User: What chemical problem does this site on a Lactococcus transcriptional regulator pose for a nanobody?

Target: MKFNIINAIRTNNFNDPDIQNKLISSWNDNQNLVKEAFTMGKTVFGVYHEYESNYKGDYSFSIGIEDFLKGKYDCSSYAWKKYEIDTSDKLGILNTWKIIWDAEEKGNLTRIYDFDLEVYDPNGKIYILVAYR

Starting nanobody: QVQLQESGGGLVQPGGSLRLSCTASESLSDNTIMGWYRQISGKERELVARISSDGSLTDYSDSVKGRFTITRDNTKNTVYLQMNSLKRGDTAVYYCNALSIEYYYFSSIWGQGTQVTVSS

The two are predicted to dock like this:
Amino acid sequence: MKFNIINAIRTNNFNDPDIQNKLISSWNDNQNLVKEAFTMGKTVFGVYHEYESNYKGDYSFSIGIEDFLKGKYDCSSYAWKKYEIDTSDKLGILNTWKIIWDAEEKGNLTRIYDFDLEVYDPNGKIYILVAYR
Amino acid sequence: QVQLQESGGGLVQPGGSLRLSCTASESLSDNTIMGWYRQISGKERELVARISSDGSLTDYSDSVKGRFTITRDNTKNTVYLQMNSLKRGDTAVYYCNALSIEYYYFSSIWGQGTQVTVSS
Repeated sequence: MKFNIINAIRTNNFNDPDIQNKLISSWNDNQNLVKEAFTMGKTVFGVYHEYESNYKGDYSFSIGIEDFLKGKYDCSSYAWKKYEIDTSDKLGILNTWKIIWDAEEKGNLTRIYDFDLEVYDPNGKIYILVAYR
Repeated sequence: QVQLQESGGGLVQPGGSLRLSCTASESLSDNTIMGWYRQISGKERELVARISSDGSLTDYSDSVKGRFTITRDNTKNTVYLQMNSLKRGDTAVYYCNALSIEYYYFSSIWGQGTQVTVSS
């Protein structure tokens, strides 16, 4: 999969009291592009990148849109651990990130921390891809 | 809870036409994309057609382009699939889908499906 990012915000999971508003605004401000992408069968991404350190440090969040021909981000560069999301659970994405973080803390997952993805499939599937070694 | 109800399936001869309808039990948000998918026996569910929330954009699988037309009537919470020049290979269960896109969360709702059988 190849994609381009369309925005960027800077935040922290634990030290930014405005994180939820920043994430909400990222999706809302780009909602028309996201709807267009899905209607045309393109995958949309929540992109976590530019990590200061690990999941406890500062990072950038961006929305990515699939572009097979011109995409600057290329998923083929890494091995990916895939975590499927139960879309009937409103907290499914958050709970899955908590599972990922717990696996890191226990030494069961070694993440690369270049970029990681929430993948939003136009057919309604959601999953998380984390780059690992 | 929004529910989707398909209708219009049935038995038709090759070259015939059918019109499928899918009605939502409640008004759908302005962020809802509607689509038709099908599952041919023994195969994975596949896209047939997709239509944007305001009806301005459509996408079709290559196998149905020029033969099938998706439309929607938001005042009736209904999406339609006009199926012309039907072929035996179009025999499948057809499912309606509503993809609701909300910030930080989106959900996919499926109908129960309606059988289309193309046979002489």

Advisor: The site mixes hydrophobic side chains such as I24, F38 and I126 with charged and polar ones such as K35 and N123, so a binder must cover greasy surface without stranding polar groups. Every structure and binding outcome here is a computational prediction, not a measurement. Numbering is sequential along each chain, not an antibody scheme.

User: What does Y103I do in the binder's CDR3?

Advisor: Predicted affinity is essentially unchanged. Isoleucine lies against the target's I24 as tyrosine does, suggesting that this contact needs no aromatic ring. The starting design remains the baseline.

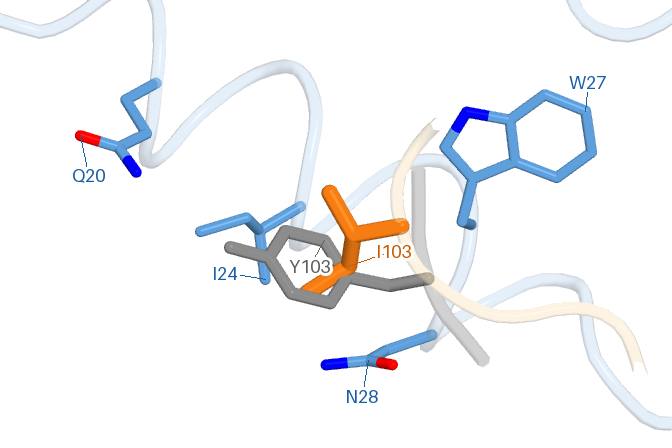
Y103I near the target's Q20, I24 and W27, with the old side chain gray, the new one orange and target residues blue. Throughout, dashed lines are the polar contacts of just the one model drawn; the text counts only contacts that most of the models share.

User: And L99K, also in CDR3?

Advisor: It is computed to be strongly unfavorable. Leucine rests on the target's F38, whereas the lysine variant has no reliable pose. Burying a charge beside that ring may be costly.

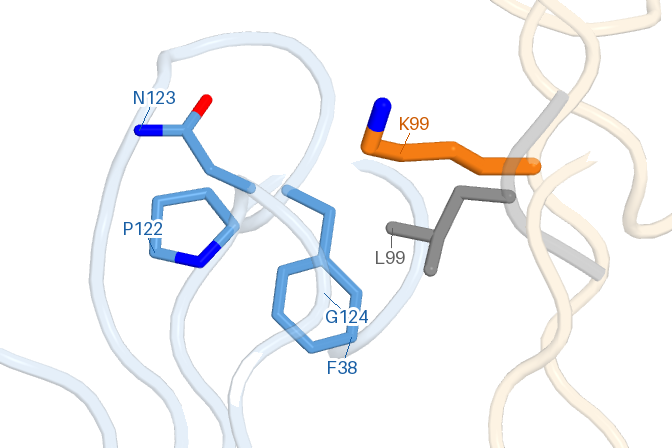
L99K near the target's F38, P122 and N123.

User: What about S53T in CDR2?

Advisor: Predicted affinity falls. Serine only grazes the target's K35, and with threonine the complex cannot be placed confidently. So faint a contact does not explain the loss.

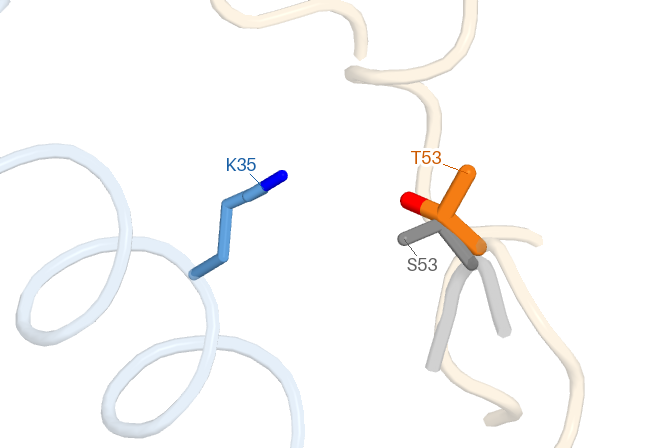
S53T near the target's K35.

User: How does S107L in CDR3 fare?

Advisor: It is predicted to bind much more tightly and becomes the baseline. Neither side chain steadily touches the target. Elsewhere, the binder's N31 gains the target's Q31, L99 gains P122, and I101 trades K35 for W27. Leucine may act indirectly by reshaping the loop.

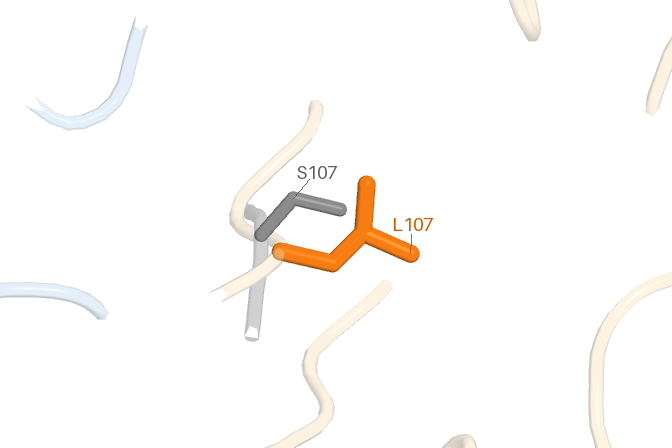
S107L, with no target residue close enough to draw.

User: What happens with L99Y?

Advisor: Predicted affinity falls sharply. Leucine now sits against the target's P122, and tyrosine leaves no trustworthy pose. Its rigid ring may be too bulky for the space.

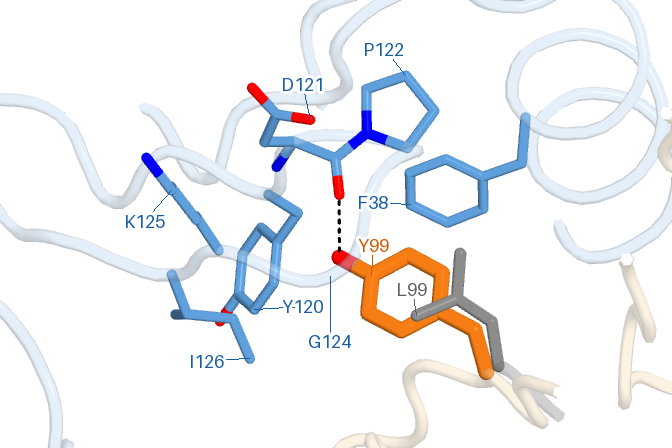
L99Y near the target's F38, Y120 and P122.

User: And D59N in CDR2?

Advisor: This substitution is computed to be favorable and is carried forward. Asparagine keeps aspartate's contact with the target's M40 and adds a hydrogen bond to the backbone of T39. The amide can donate such a bond where a carboxylate cannot, which plausibly explains the gain.

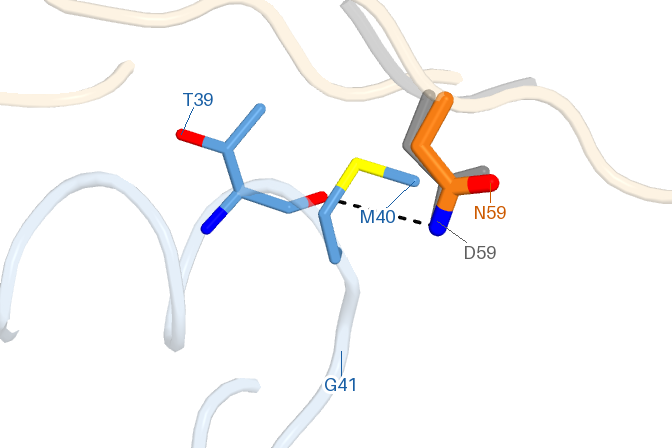
D59N near the target's T39, M40 and G41.

User: What if L57A in CDR2 comes with Y103P and F106L in CDR3?

Advisor: That design is predicted to bind far more weakly. In the baseline, L57 touches the target's E36, Y103 covers Q20, L23 and I24, and F106 spans F38, Y120 and G124 through I126. The variant has no dependable pose. All three side chains shrink, but blame cannot be assigned to any one.

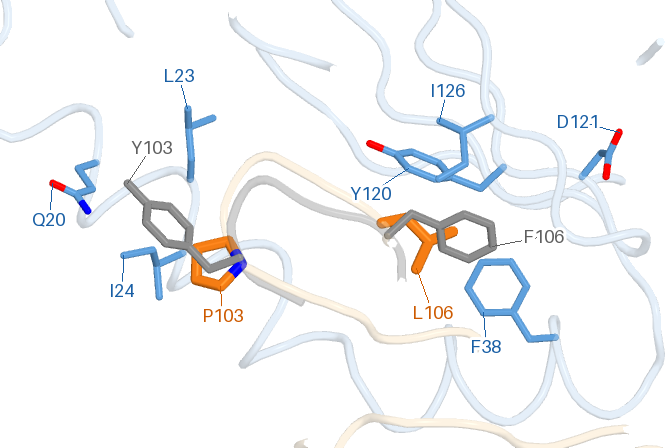
F106L and Y103P near the target's L23, I24, F38 and Y120.

User: How about N97L at the base of CDR3?

Advisor: Predicted affinity rises, making this the baseline. Asparagine has no steady target contact, while leucine reaches the target's N123. The added packing seems to outweigh the binder's R50 losing its contact and hydrogen bond with P122.

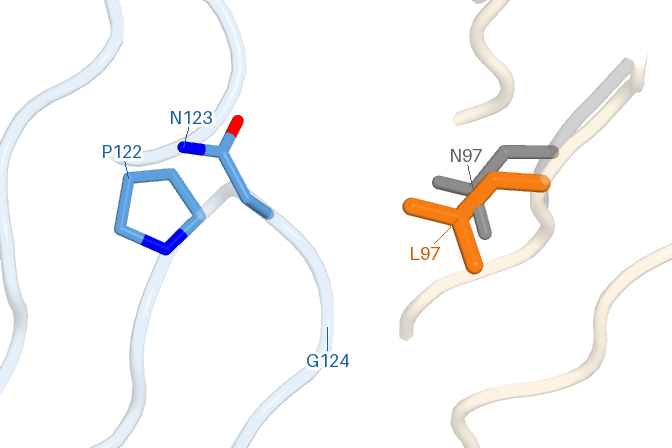
N97L near the target's P122, N123 and G124.

User: What does F106A do?

Advisor: It is computed to be unfavorable. Alanine keeps the target's Y120 and I126 but gives up F38, G124 and K125. The binder's S52 also loses T39, and I101 loses V34. A methyl group apparently cannot bridge helix and strand as the ring does.

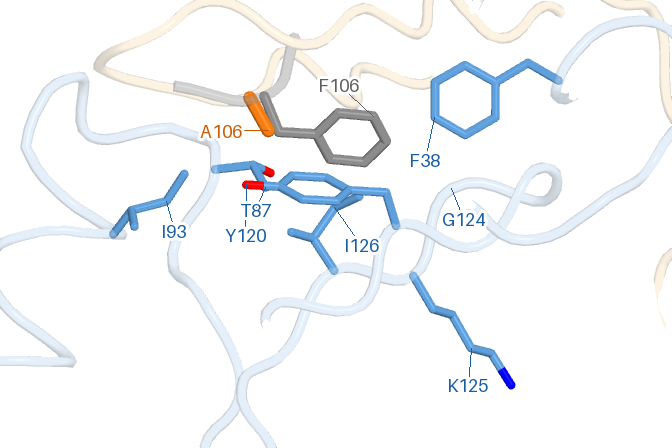
F106A near the target's F38, Y120 and I126.

User: And E102W in CDR3?

Advisor: Predicted affinity drops steeply. Neither residue holds a steady target contact, but the neighbors suffer: the binder's I101 loses V44 and its backbone hydrogen bond to Q31, and Y103 loses Q20. The large indole may distort the loop.

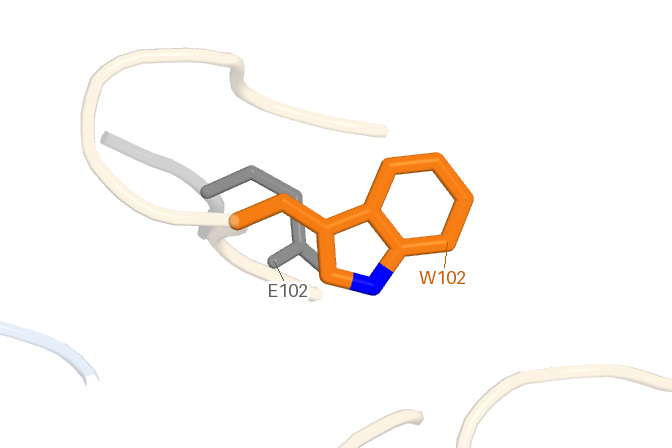
E102W, with no target residue near enough to show.

User: What about I33Y in CDR1?

Advisor: The result is computed to be highly unfavorable. Isoleucine touches the target's K35 and F38; tyrosine keeps only F38. The binder's S52 loses T39, and I101 loses V34 and its bond to Q31. Although Y104 gains the target's L94 and F106 gains T87, the ring may push the binder off the helix.

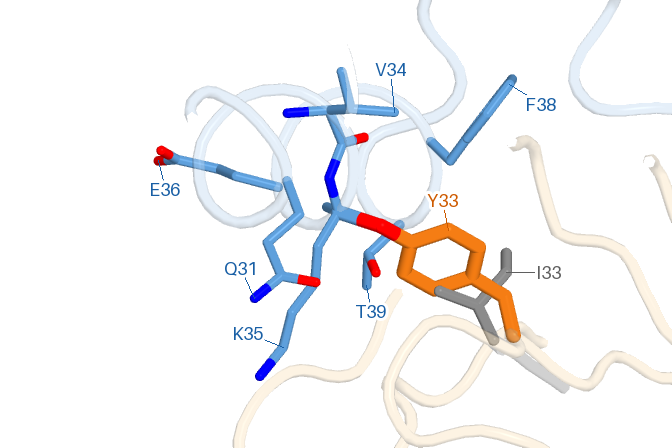
I33Y near the target's K35, F38 and T39.

User: How does S108P in CDR3 turn out?

Advisor: It is predicted to bind more weakly. Proline still touches the target's T87 and G124 but lacks serine's hydrogen bond to the G124 backbone, and the binder's I101 loses V34. With neither a hydroxyl nor a backbone NH, proline has no donor to offer.

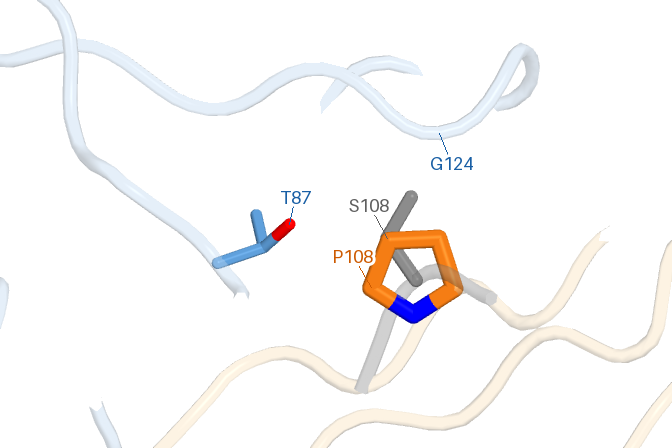
S108P near the target's T87 and G124.

User: And L99M?

Advisor: Predicted affinity holds about level, so the baseline stays. Flexible methionine adds the target's F38, N123 and G124 to leucine's P122 contact. The binder's R50 regains its bond to P122, while I101 loses V34. Touching more residues need not improve a design.

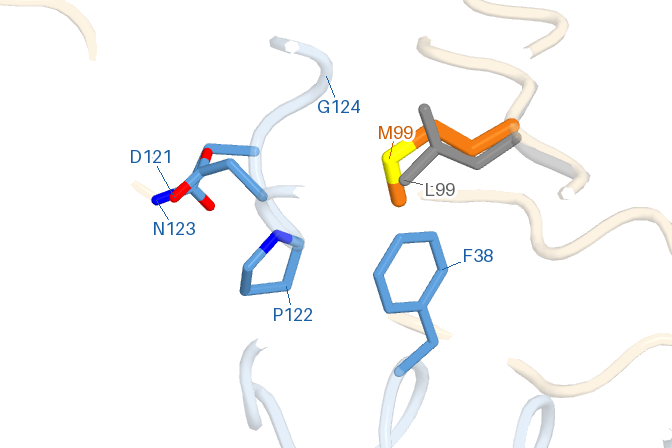
L99M near the target's F38, P122 and G124.

User: What do L99N, Y103P and Y104F do together in CDR3?

Advisor: Predicted affinity rises, and all three enter the baseline. N99 leaves the target's P122 for F38 and hydrogen-bonds to the G124 backbone. P103 keeps I24 and W27 but gives up L23 and Q20, including a hydrogen bond. F104 takes over, covering Q20, L23 and I24, where Y104 only brushed K90 and I93.

The binder's R50 and N59 gain bonds to the backbones of T39 and M40, respectively, while N31 and I101 lose Q31, and I101 also loses V34. The loop seems to reseat, and no single substitution can take the credit.

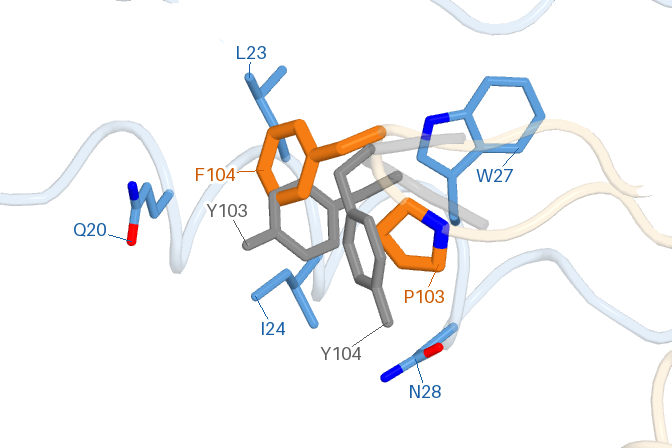
Y103P and Y104F near the target's Q20, L23, I24 and W27.

User: What about S52T and S53N in CDR2, with F106L?

Advisor: The combination is computed to be very unfavorable. T52 keeps the target's T39, and N53 loses serine's faint touch on K35. L106 meets only T87 and I126, abandoning F38, Y120, G124 and K125. The bonds from the binder's N59 to M40 and N99 to G124 also vanish. Losing the ring may contribute, as with F106A, though this step cannot isolate it.

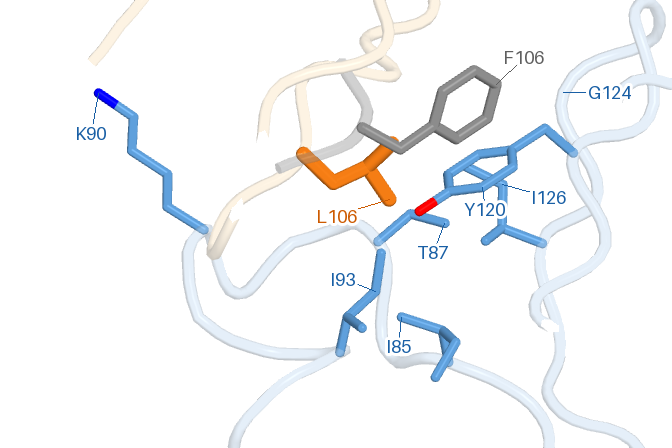
F106L near the target's T87, Y120 and I126.

User: And L57H with F104L and S108I?

Advisor: This variant is predicted to bind much more weakly. H57 keeps the target's E36 and T39 but loses M40, L104 retains phenylalanine's partners, and I108 loses T87 and the bond to G124. The binder's N99 switches its bond from G124 to P122, P103 loses W27, and F106 leaves F38 for I85 and T87. Lost bonding to G124 may matter, but the effects are entangled.

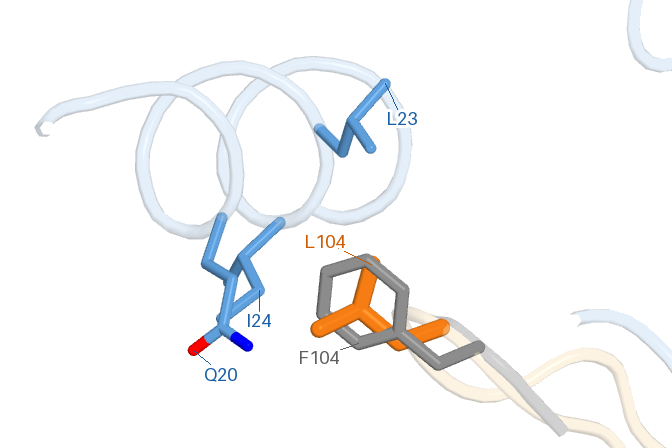
F104L near the target's Q20, L23 and I24.

User: What does I33L do?

Advisor: Predicted affinity falls. Leucine keeps the target's F38 and T39 but loses K35, which the binder's N31 picks up. R50 gives up its T39 backbone bond and touches P122, L57 loses M40, and N99 shifts its bond from G124 to P122. The two residues are isomers, so shape probably matters here.

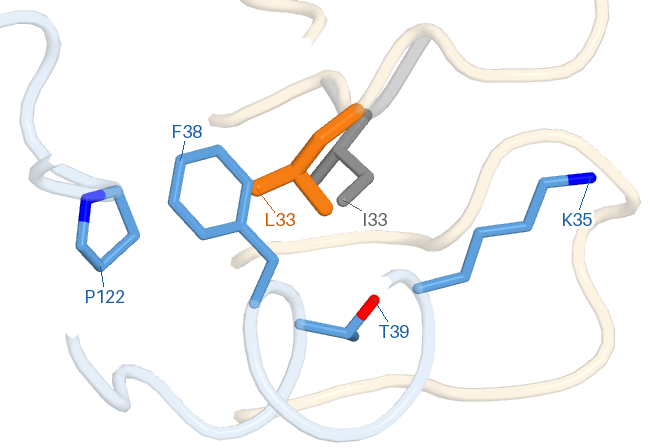
I33L near the target's K35, F38 and T39.

User: Which design is best overall?

Advisor: The one carrying D59N, N97L, L99N, Y103P, Y104F and S107L. It has a confidently modelled interface and is predicted to bind far more tightly than the start.

Final nanobody: QVQLQESGGGLVQPGGSLRLSCTASESLSDNTIMGWYRQISGKERELVARISSDGSLTNYSDSVKGRFTITRDNTKNTVYLQMNSLKRGDTAVYYCLANSIEPFYFLSIWGQGTQVTVSS

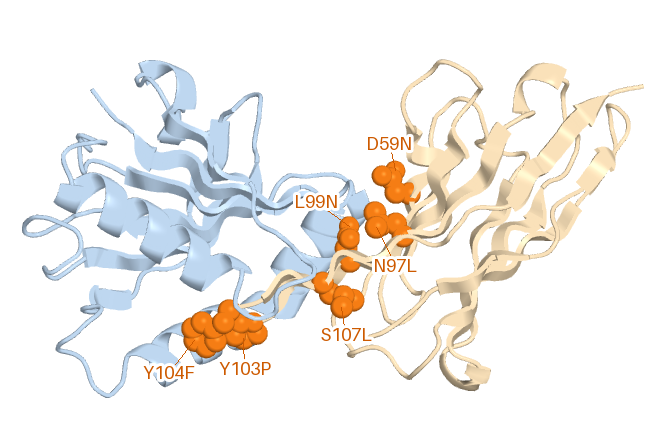
The final complex, with the target pale blue, the binder pale orange and side chains that differ from the start as orange spheres.

User: What does this target want from a binder?

Advisor: The predictions favor hydrophobic cover around the target's F38, supplied by the binder's I33, I101 and F106, with isoleucine's shape preferred at 33 and a ring at 106. Nonpolar P103 and F104 cover the target's I24 helix, though they are supported only as a set with N99. Leucine suits binder position 97, against the target's N123, and 107, where it seems to help indirectly.

They also favor hydrogen bonds to exposed target backbone: the binder's R50 and N59 at T39, N59 at M40, and N99 and S108 at G124. The binder's Y37 and R50 also pair with the target's N123.

On the binder, the predictions argue against lysine or tyrosine at 99, tyrosine or leucine at 33, tryptophan at 102, threonine at 53, alanine at 106 and proline at 108.